# Reading a nanobody interface, one substitution at a time

An arginine on a loop of the target dominates this site. It carries a positive charge, yet it sits beside a phenylalanine and a proline, so a binder has to offer it both a partner for its charge and something greasy for its surroundings. The target is a bacterial DNA-binding protein, and the chain shown may be only one domain of it. The binder is a nanobody, a single antibody domain that makes most of its contacts through three variable loops, CDR1, CDR2 and CDR3.

Every structure and every outcome below was computed; nobody has measured whether any of these designs binds.

Target sequence: MLERPDLSALLKELPPFVARTFPRFKELTGYSSRTVANLDCLGQGPKKRILLGNTVAYERESLIEWLEARSRTLS

Starting nanobody sequence: QVQLVESGGGLVQAGGSLRLSCTASGYTGRPLIMAWYRQAPGKERELVAAINFVGMTDYADSVKGRFTISRDNTKNTVSLQMDSLKPEDTAVYYCNAWGRGYGSLTYEDFWGQGTQVTVSS

Residues are numbered sequentially along each chain, not by an antibody scheme.

The arginine is target R24. In the starting model, binder D109 (CDR3) formed a salt bridge with it, binder N96 (CDR3) hydrogen-bonded to it, and binder W98 (CDR3) lay across it and its neighbours F22 and P23. Further along, target E27, L28 and T29 faced CDR1 and CDR2, while target L10, E13 and L14 lined another side of the site. Each trial below altered the incumbent, meaning the best design so far, and was compared with it.

## Trial 1: I33V and W98F

This trial combined I33V in CDR1 with W98F in CDR3. The modelled interface held level, so the incumbent stayed as it was. Binder I33 had rested against target R24, E27 and L28; V33 kept E27 and L28 but let go of R24. Binder F98 still covered target F22, P23 and R24, just as the tryptophan had. Both replacements preserved the character of the original, one greasy and one aromatic, which probably explains why so little changed.

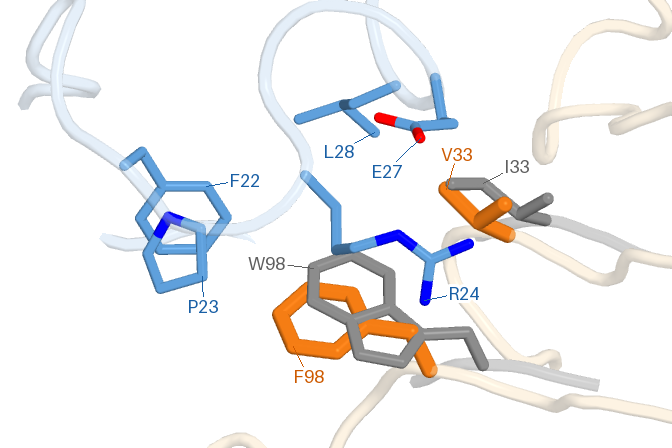
Close-up of I33V and W98F, with the old side chains in gray, the new ones in orange, and target residues F22, P23, R24, E27 and L28 in blue. The close-ups each come from a single predicted structure, whose polar contacts are dashed; only those that persist from model to model count as bonds in the text.

## Trial 2: G29D, I33Y and F53I

Two CDR1 substitutions, G29D and I33Y, were joined by F53I in CDR2. The modelled interface deteriorated, and none of the three was carried forward. Beforehand, binder G29 only grazed target E13, I33 lay against R24, E27 and L28, and F53 was set among L10, L28 and I64. The model could not place any of the new side chains dependably. An aspartate near target E13 would bring two negative charges together, a plausible cost, but the trial cannot separate it from the other two changes.

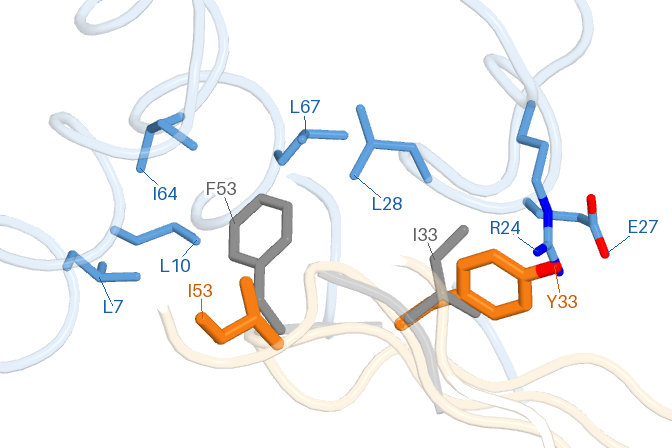
Close-up of I33Y and F53I laid onto the earlier design's pose, near target residues L10, R24, E27, L28 and I64.

## Trial 3: V54A and N96D

Here V54A in CDR2 accompanied N96D in CDR3. Again the modelled interface deteriorated, and the incumbent was kept. Binder V54 had made slight contact with target L7, while N96 hydrogen-bonded to target R24. Neither replacement had a reliable position in the model. On charge alone, an aspartate might be expected to suit an arginine, so the contacts do not explain this result, and neither substitution can be blamed individually.

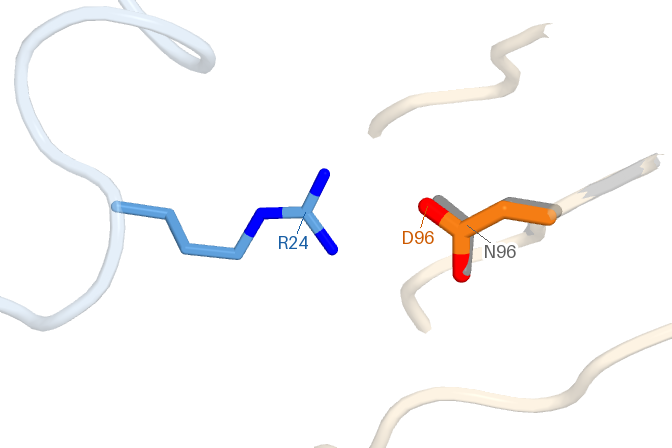
Close-up of N96D laid onto the earlier design's pose, beside target residue R24.

## Trial 4: L32Y and F53I

L32Y in CDR1 was tried together with F53I in CDR2. This pair also made the modelled interface deteriorate, and it was dropped. Binder L32 had nestled against target E13, L14 and L28, with F53 against L10, L28 and I64. Neither new side chain was modelled with any certainty. Tyrosine is larger and more polar than leucine, so it may fit poorly between target L14 and L28. F53I had now been part of two losing combinations, but never alone.

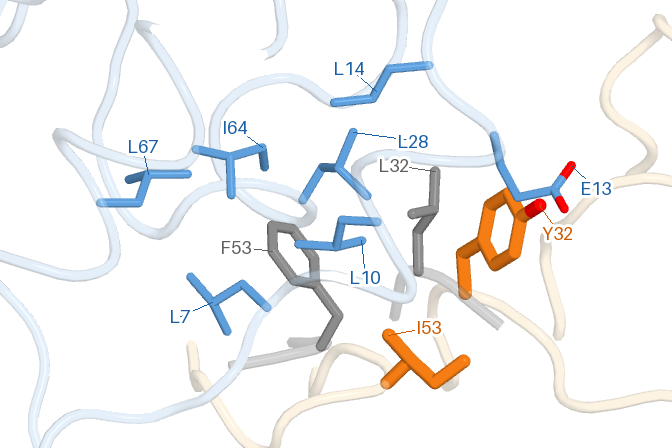
Close-up of L32Y and F53I, near target residues L10, E13, L14, L28 and I64.

## Trial 5: W98D

A single CDR3 substitution, W98D, was tested. The modelled interface deteriorated, and the tryptophan stayed. It had covered target F22, P23 and R24; the aspartate found no dependable place there. A negative charge could in principle attract target R24, but a small charged group cannot replace a broad aromatic face against F22 and P23, which is the likely reason for the loss. The contrast with F98 in trial 1 is instructive.

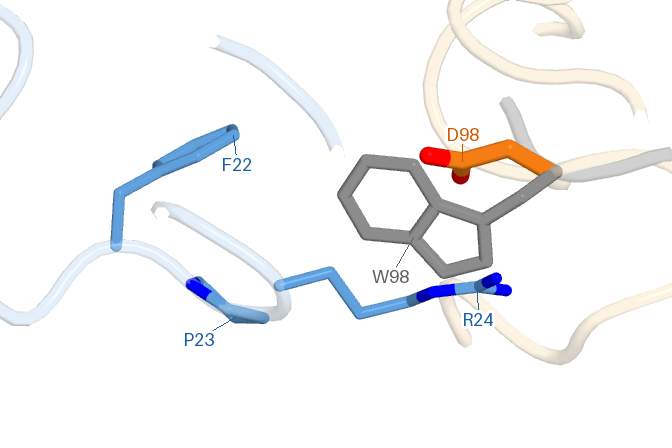
Close-up of W98D laid onto the earlier design's pose, facing target residues F22, P23 and R24.

## Trial 6: M56L and W98F

M56L in CDR2 was paired with W98F, already seen in trial 1. The modelled interface improved, and both substitutions entered the incumbent. Binder F98 held on to target F22, P23 and R24, and binder L32 gained contact with F22. At position 56 the contact actually thinned: M56 had leaned on target T29, whereas L56 just brushed it. The contacts therefore do not show why this pair did better. W98F had left things level alongside I33V, which leaves room for a contribution from M56L, but neither change was tested alone.

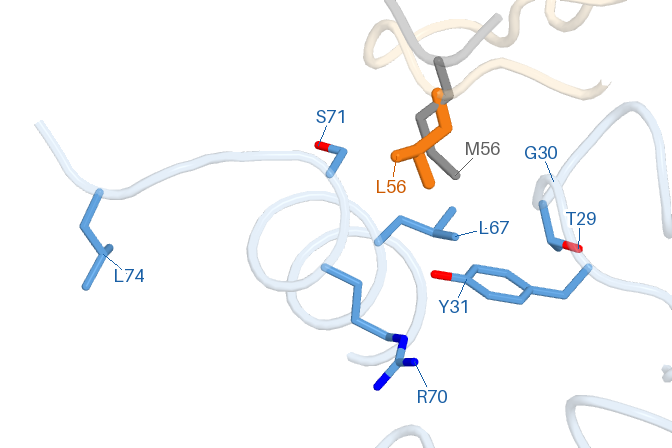
Close-up of M56L, near target residues T29, G30 and Y31.

## Trial 7: F53L

F53L, in CDR2, was made alone. The modelled interface improved, and L53 was carried forward. In the incumbent, binder F53 had touched target L10, L14 and L28; L53 instead settled against A9, L10 and E13. Its neighbour V54 gained contact with L10, while N52 no longer packed against L28. A smaller, flexible, greasy side chain seems to suit this patch better than an aromatic ring. Because nothing else was changed, the credit belongs to this substitution.

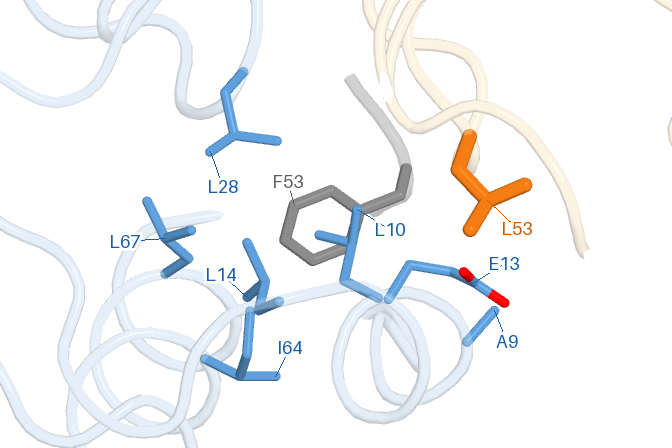
Close-up of F53L, among target residues A9, L10, E13, L14 and L28.

## Trial 8: N52M and Y107M

Methionine was placed at two positions, N52 in CDR2 and Y107 in CDR3. The modelled interface deteriorated badly, and both were rejected. Binder N52 had used its side chain to hydrogen-bond to the backbone of target L28. Y107 had done the same to the backbone of target E13, while also resting against E13, P15 and F22. Neither methionine was confidently placed. Methionine is a poor hydrogen-bonding partner, so the loss of those two bonds is a reasonable suspect, though the trial does not say which mattered more.

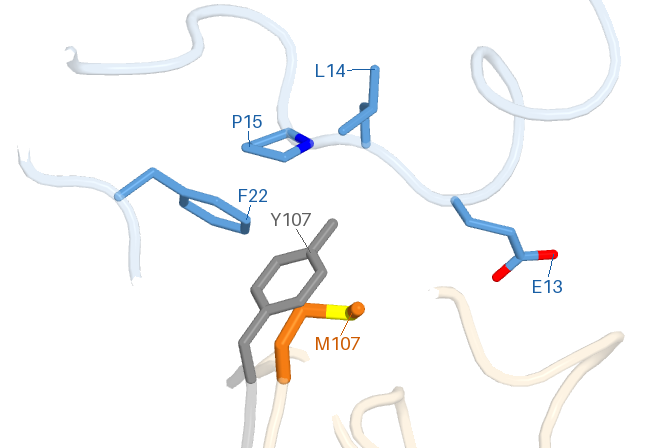
Close-up of Y107M laid onto the earlier design's pose, near target residues E13, L14, P15 and F22.

## Trial 9: D109S

D109S changed one residue of CDR3. The modelled interface deteriorated sharply, and the aspartate was retained. Binder D109 had formed the salt bridge with target R24, while S109 had no trustworthy position. Serine is polar but uncharged, so it cannot supply the negative partner that R24 appears to need.

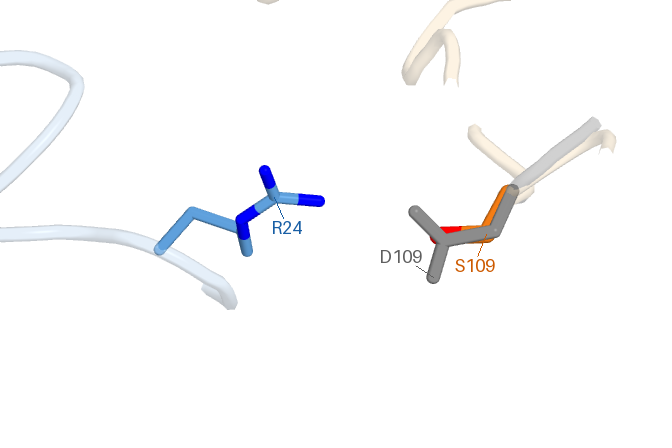
Close-up of D109S laid onto the earlier design's pose, beside target residue R24.

## Trial 10: D58E and D109E

Two aspartates, D58 in CDR2 and D109 in CDR3, each became glutamate. The modelled interface was essentially unchanged, so the incumbent remained. Binder E109 kept the salt bridge with target R24. Binder D58 had sat close to target E27, a like charge, and E58 did the same. Each glutamate preserved the charge it replaced, which fits the flat result. Set beside trial 9, this suggests that the negative charge at 109 matters more than the exact length of the side chain.

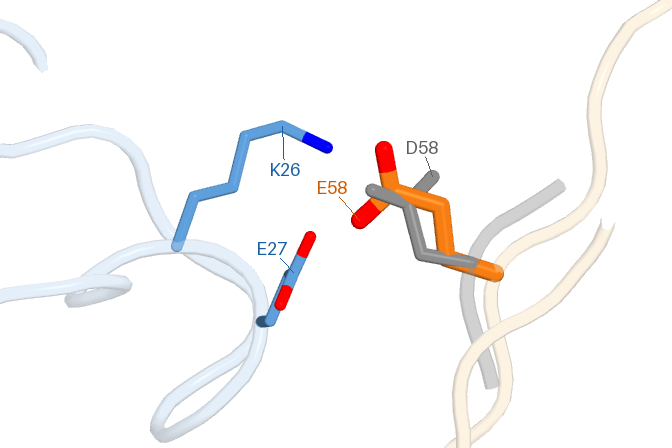
Close-up of D58E, near target residues K26 and E27.

## Trial 11: L32F, D58W and R100Q

This trial touched all three loops: L32F in CDR1, D58W in CDR2 and R100Q in CDR3. The modelled interface deteriorated severely, and nothing was carried forward. Binder L32 had been lodged among target E13, L14, F22 and L28; D58 had been near the like-charged E27; R100 had hydrogen-bonded to the backbone of K12. None of the replacements had a well-defined pose. Phenylalanine is bulkier than leucine and may crowd the pocket around position 32, but three simultaneous changes prevent any firm assignment.

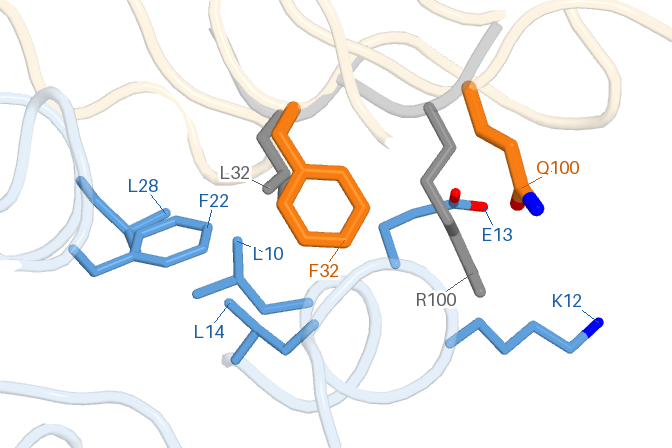
Close-up of L32F and R100Q laid onto the earlier design's pose, near target residues K12, E13, L14, F22 and L28.

## Trial 12: A50S and R100Y

A50S in CDR2 was combined with R100Y in CDR3. The modelled interface improved, and both joined the incumbent. Binder A50 had merely rested against target E27, whereas S50 hydrogen-bonded to it. Binder R100 gave up its bond to the backbone of K12, and Y100 found no lasting contact. Elsewhere, N52 gained a hydrogen bond to the backbone of E27, and D58 no longer crowded that glutamate. Serine's hydroxyl offers E27 a polar partner that alanine lacks, a likely but unisolated source of the gain.

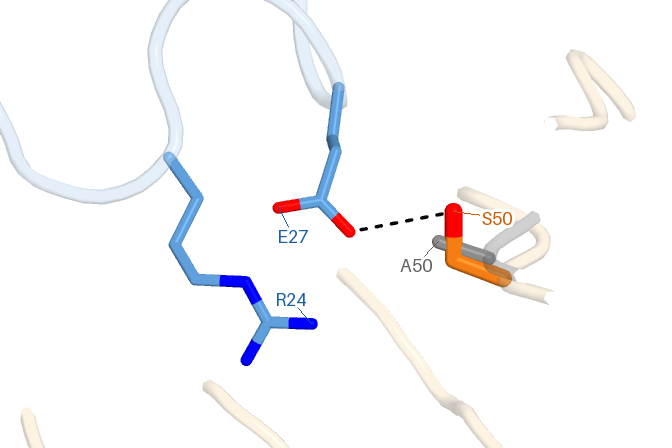
Close-up of A50S, near target residues R24 and E27.

## Trial 13: I33H

I33H replaced one CDR1 residue. The modelled interface deteriorated, and the isoleucine stayed. Binder H33 still lay against target R24 and E27, and even reached L28. The losses were around it: S50 dropped its hydrogen bond to E27, L32 left L28, and D58 again came close to E27. Histidine is more polar than isoleucine, and that may disturb a tightly packed area even when its own contacts look adequate.

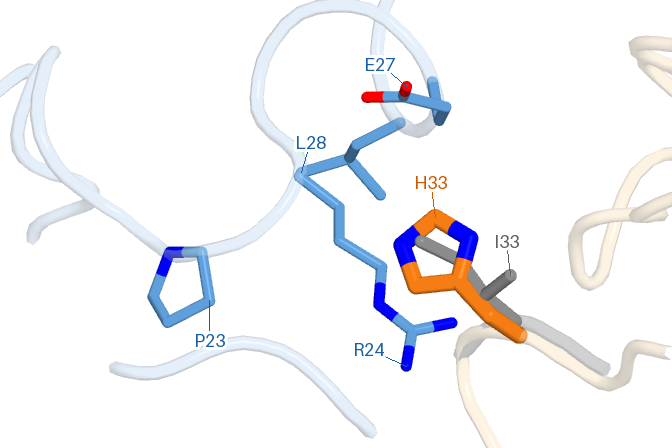
Close-up of I33H, near target residues P23, R24, E27 and L28.

## Trial 14: Y107N

Y107N was tested alone in CDR3. The modelled interface deteriorated greatly, and the tyrosine was kept. Binder Y107 had hydrogen-bonded to the backbone of target E13 and rested on P15 and F22; N107 touched only P23. Binder Y100 moved in against P15, but R30 lost its contacts with E13, and N52 its bond to the backbone of E27. Asparagine is polar yet lacks an aromatic ring, so polarity alone seems insufficient here.

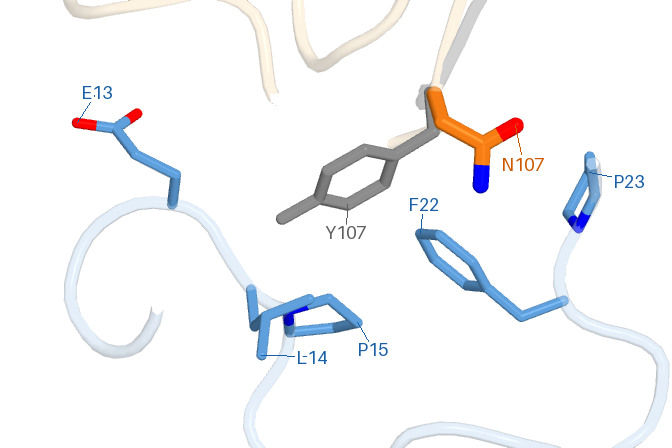
Close-up of Y107N, near target residues E13, P15, F22 and P23.

## Trial 15: R30N, D58S and E108R

One substitution fell in each loop: R30N in CDR1, D58S in CDR2 and E108R in CDR3. The modelled interface improved, and all three were carried forward. Binder N30 kept the hydrogen bond from its own backbone to target E13, although it lost the side-chain packing that R30 had made there. Positions 58 and 108 had no stable target contact before or after. The contacts do not account for the gain, and it cannot be divided among the three.

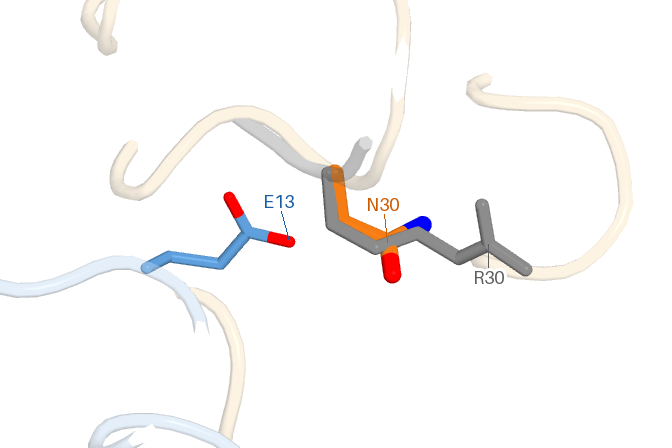
Close-up of R30N, beside target residue E13.

## Trial 16: L56I and Y107A

L56I in CDR2 was joined by Y107A in CDR3. The modelled interface deteriorated heavily, and the incumbent stood. Binder I56 packed against target T29 somewhat better than L56, which had only skimmed the stretch from K26 to G30. Binder A107, however, lost the bond to the backbone of E13 and retained only a faint touch on F22. Y100 shifted onto P15 and F22 without rescuing the design. Alanine offers neither ring nor hydroxyl, and since Y107N alone had also failed badly, Y107A is the likelier culprit; L56I remains unresolved.

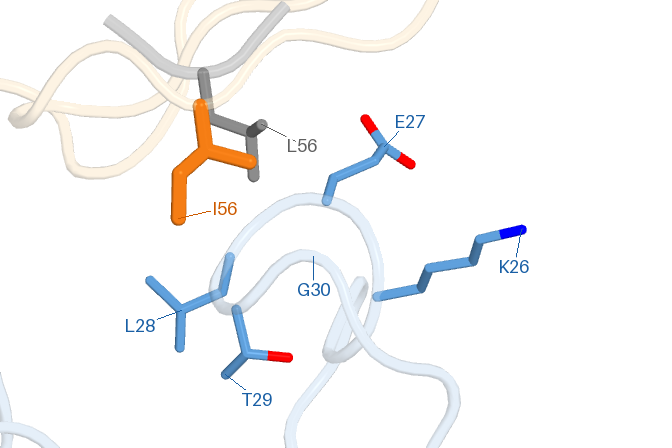
Close-up of L56I, near target residues K26, E27, L28, T29 and G30.

## Trial 17: I33L and L53F

I33L in CDR1 was paired with L53F in CDR2, the reverse of trial 7. The modelled interface deteriorated markedly, and both were discarded. Binder L33 touched the same target residues as I33: R24, E27 and L28. Binder F53 kept L10 but lost A9 and E13, and the hydrogen bonds from N30 to E13 and from S50 and N52 to E27 disappeared. Restoring the bulkier ring at 53 probably did some of the harm, but I33L cannot be cleared.

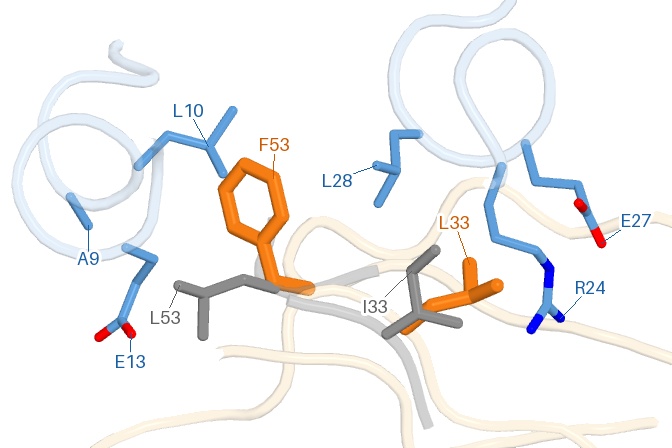
Close-up of I33L and L53F, near target residues A9, L10, E13, R24, E27 and L28.

## Trial 18: V54K

V54K was a lone change in CDR2. The modelled interface deteriorated strongly, and the valine remained. Binder V54 had been tucked against target L7 and L10; K54 kept L7 but lost L10. A charged lysine is a poor match for two leucines, which offers a simple explanation.

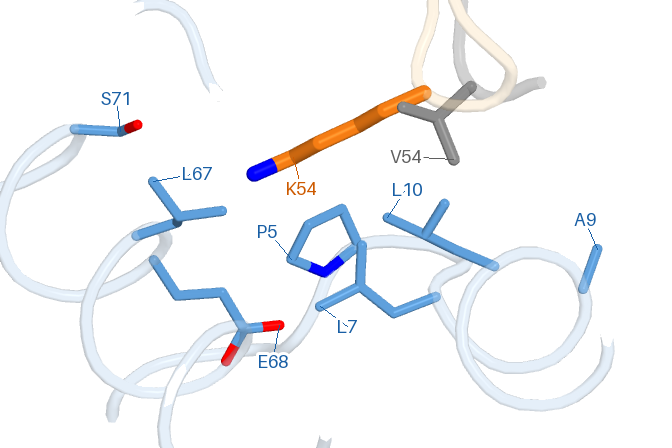
Close-up of V54K, near target residues L7, A9 and L10.

## Trial 19: N30Y and L56Q

N30Y in CDR1 came with L56Q in CDR2. The modelled interface deteriorated greatly, and neither was adopted. Binder Y30 kept its backbone hydrogen bond to target E13 and added packing on A9 and E13. Binder Q56 made only fleeting contact with L28, T29 and G30, much as L56 had. Meanwhile, binder L53 lost A9. The bulky tyrosine may have displaced it, but that is a small change beside so large a drop, and the contacts leave most of the result unexplained.

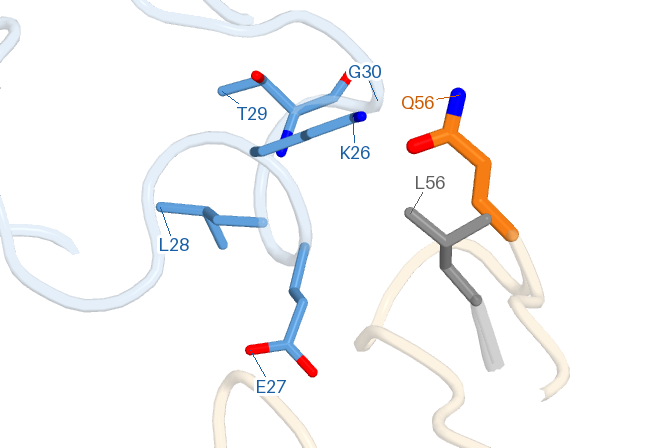
Close-up of L56Q, near target residues K26, E27, L28, T29 and G30.

## The final design

The overall best was the incumbent from trial 15, which ranked far better than the starting design in the predictions. It carries R30N, A50S, F53L, M56L, D58S, W98F, R100Y and E108R.

Final nanobody sequence: QVQLVESGGGLVQAGGSLRLSCTASGYTGNPLIMAWYRQAPGKERELVASINLVGLTSYADSVKGRFTISRDNTKNTVSLQMDSLKPEDTAVYYCNAFGYGYGSLTYRDFWGQGTQVTVSS

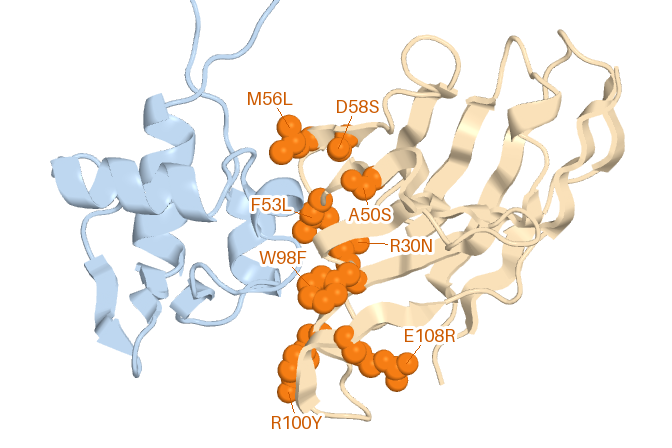
The whole final complex, with the target in pale blue, the nanobody in pale orange, and the side chains that differ from the start as orange spheres.

## What this target wants from a binder

The predictions favor building around target R24. Position 109 of the binder should carry a negative charge: serine failed badly there, while glutamate, tried alongside D58E, held level. Position 98 should be aromatic to cover F22, P23 and R24, and aspartate is best avoided. N96 supplies a further hydrogen bond to R24, but its importance was never isolated.

Position 107 favors tyrosine, which combines a ring for P15 and F22 with a hydrogen bond to the backbone of E13. Asparagine alone failed badly, as did methionine and alanine in combinations.

Around the target's leucines, greasy side chains of modest size fared best. Leucine beat phenylalanine at position 53, and valine far outperformed lysine at 54. Leucine also remains the choice at 32, although the aromatic alternatives were tested only with other changes. Isoleucine is favored at 33 over histidine; valine looked tolerable, while tyrosine and leucine were never separated from their companions.

Near target E27 and L28, small polar side chains look useful: N52 bonds to the backbone of both, and S50 to E27. The evidence for each comes from paired changes, so it is suggestive rather than settled. Positions 30, 56, 58, 100 and 108 are less clear still, since their substitutions always came in company and their contacts explain little. The broad lesson is to match charge at R24, keep the leucine-lined patches greasy without overfilling them, and protect the hydrogen bonds already in place.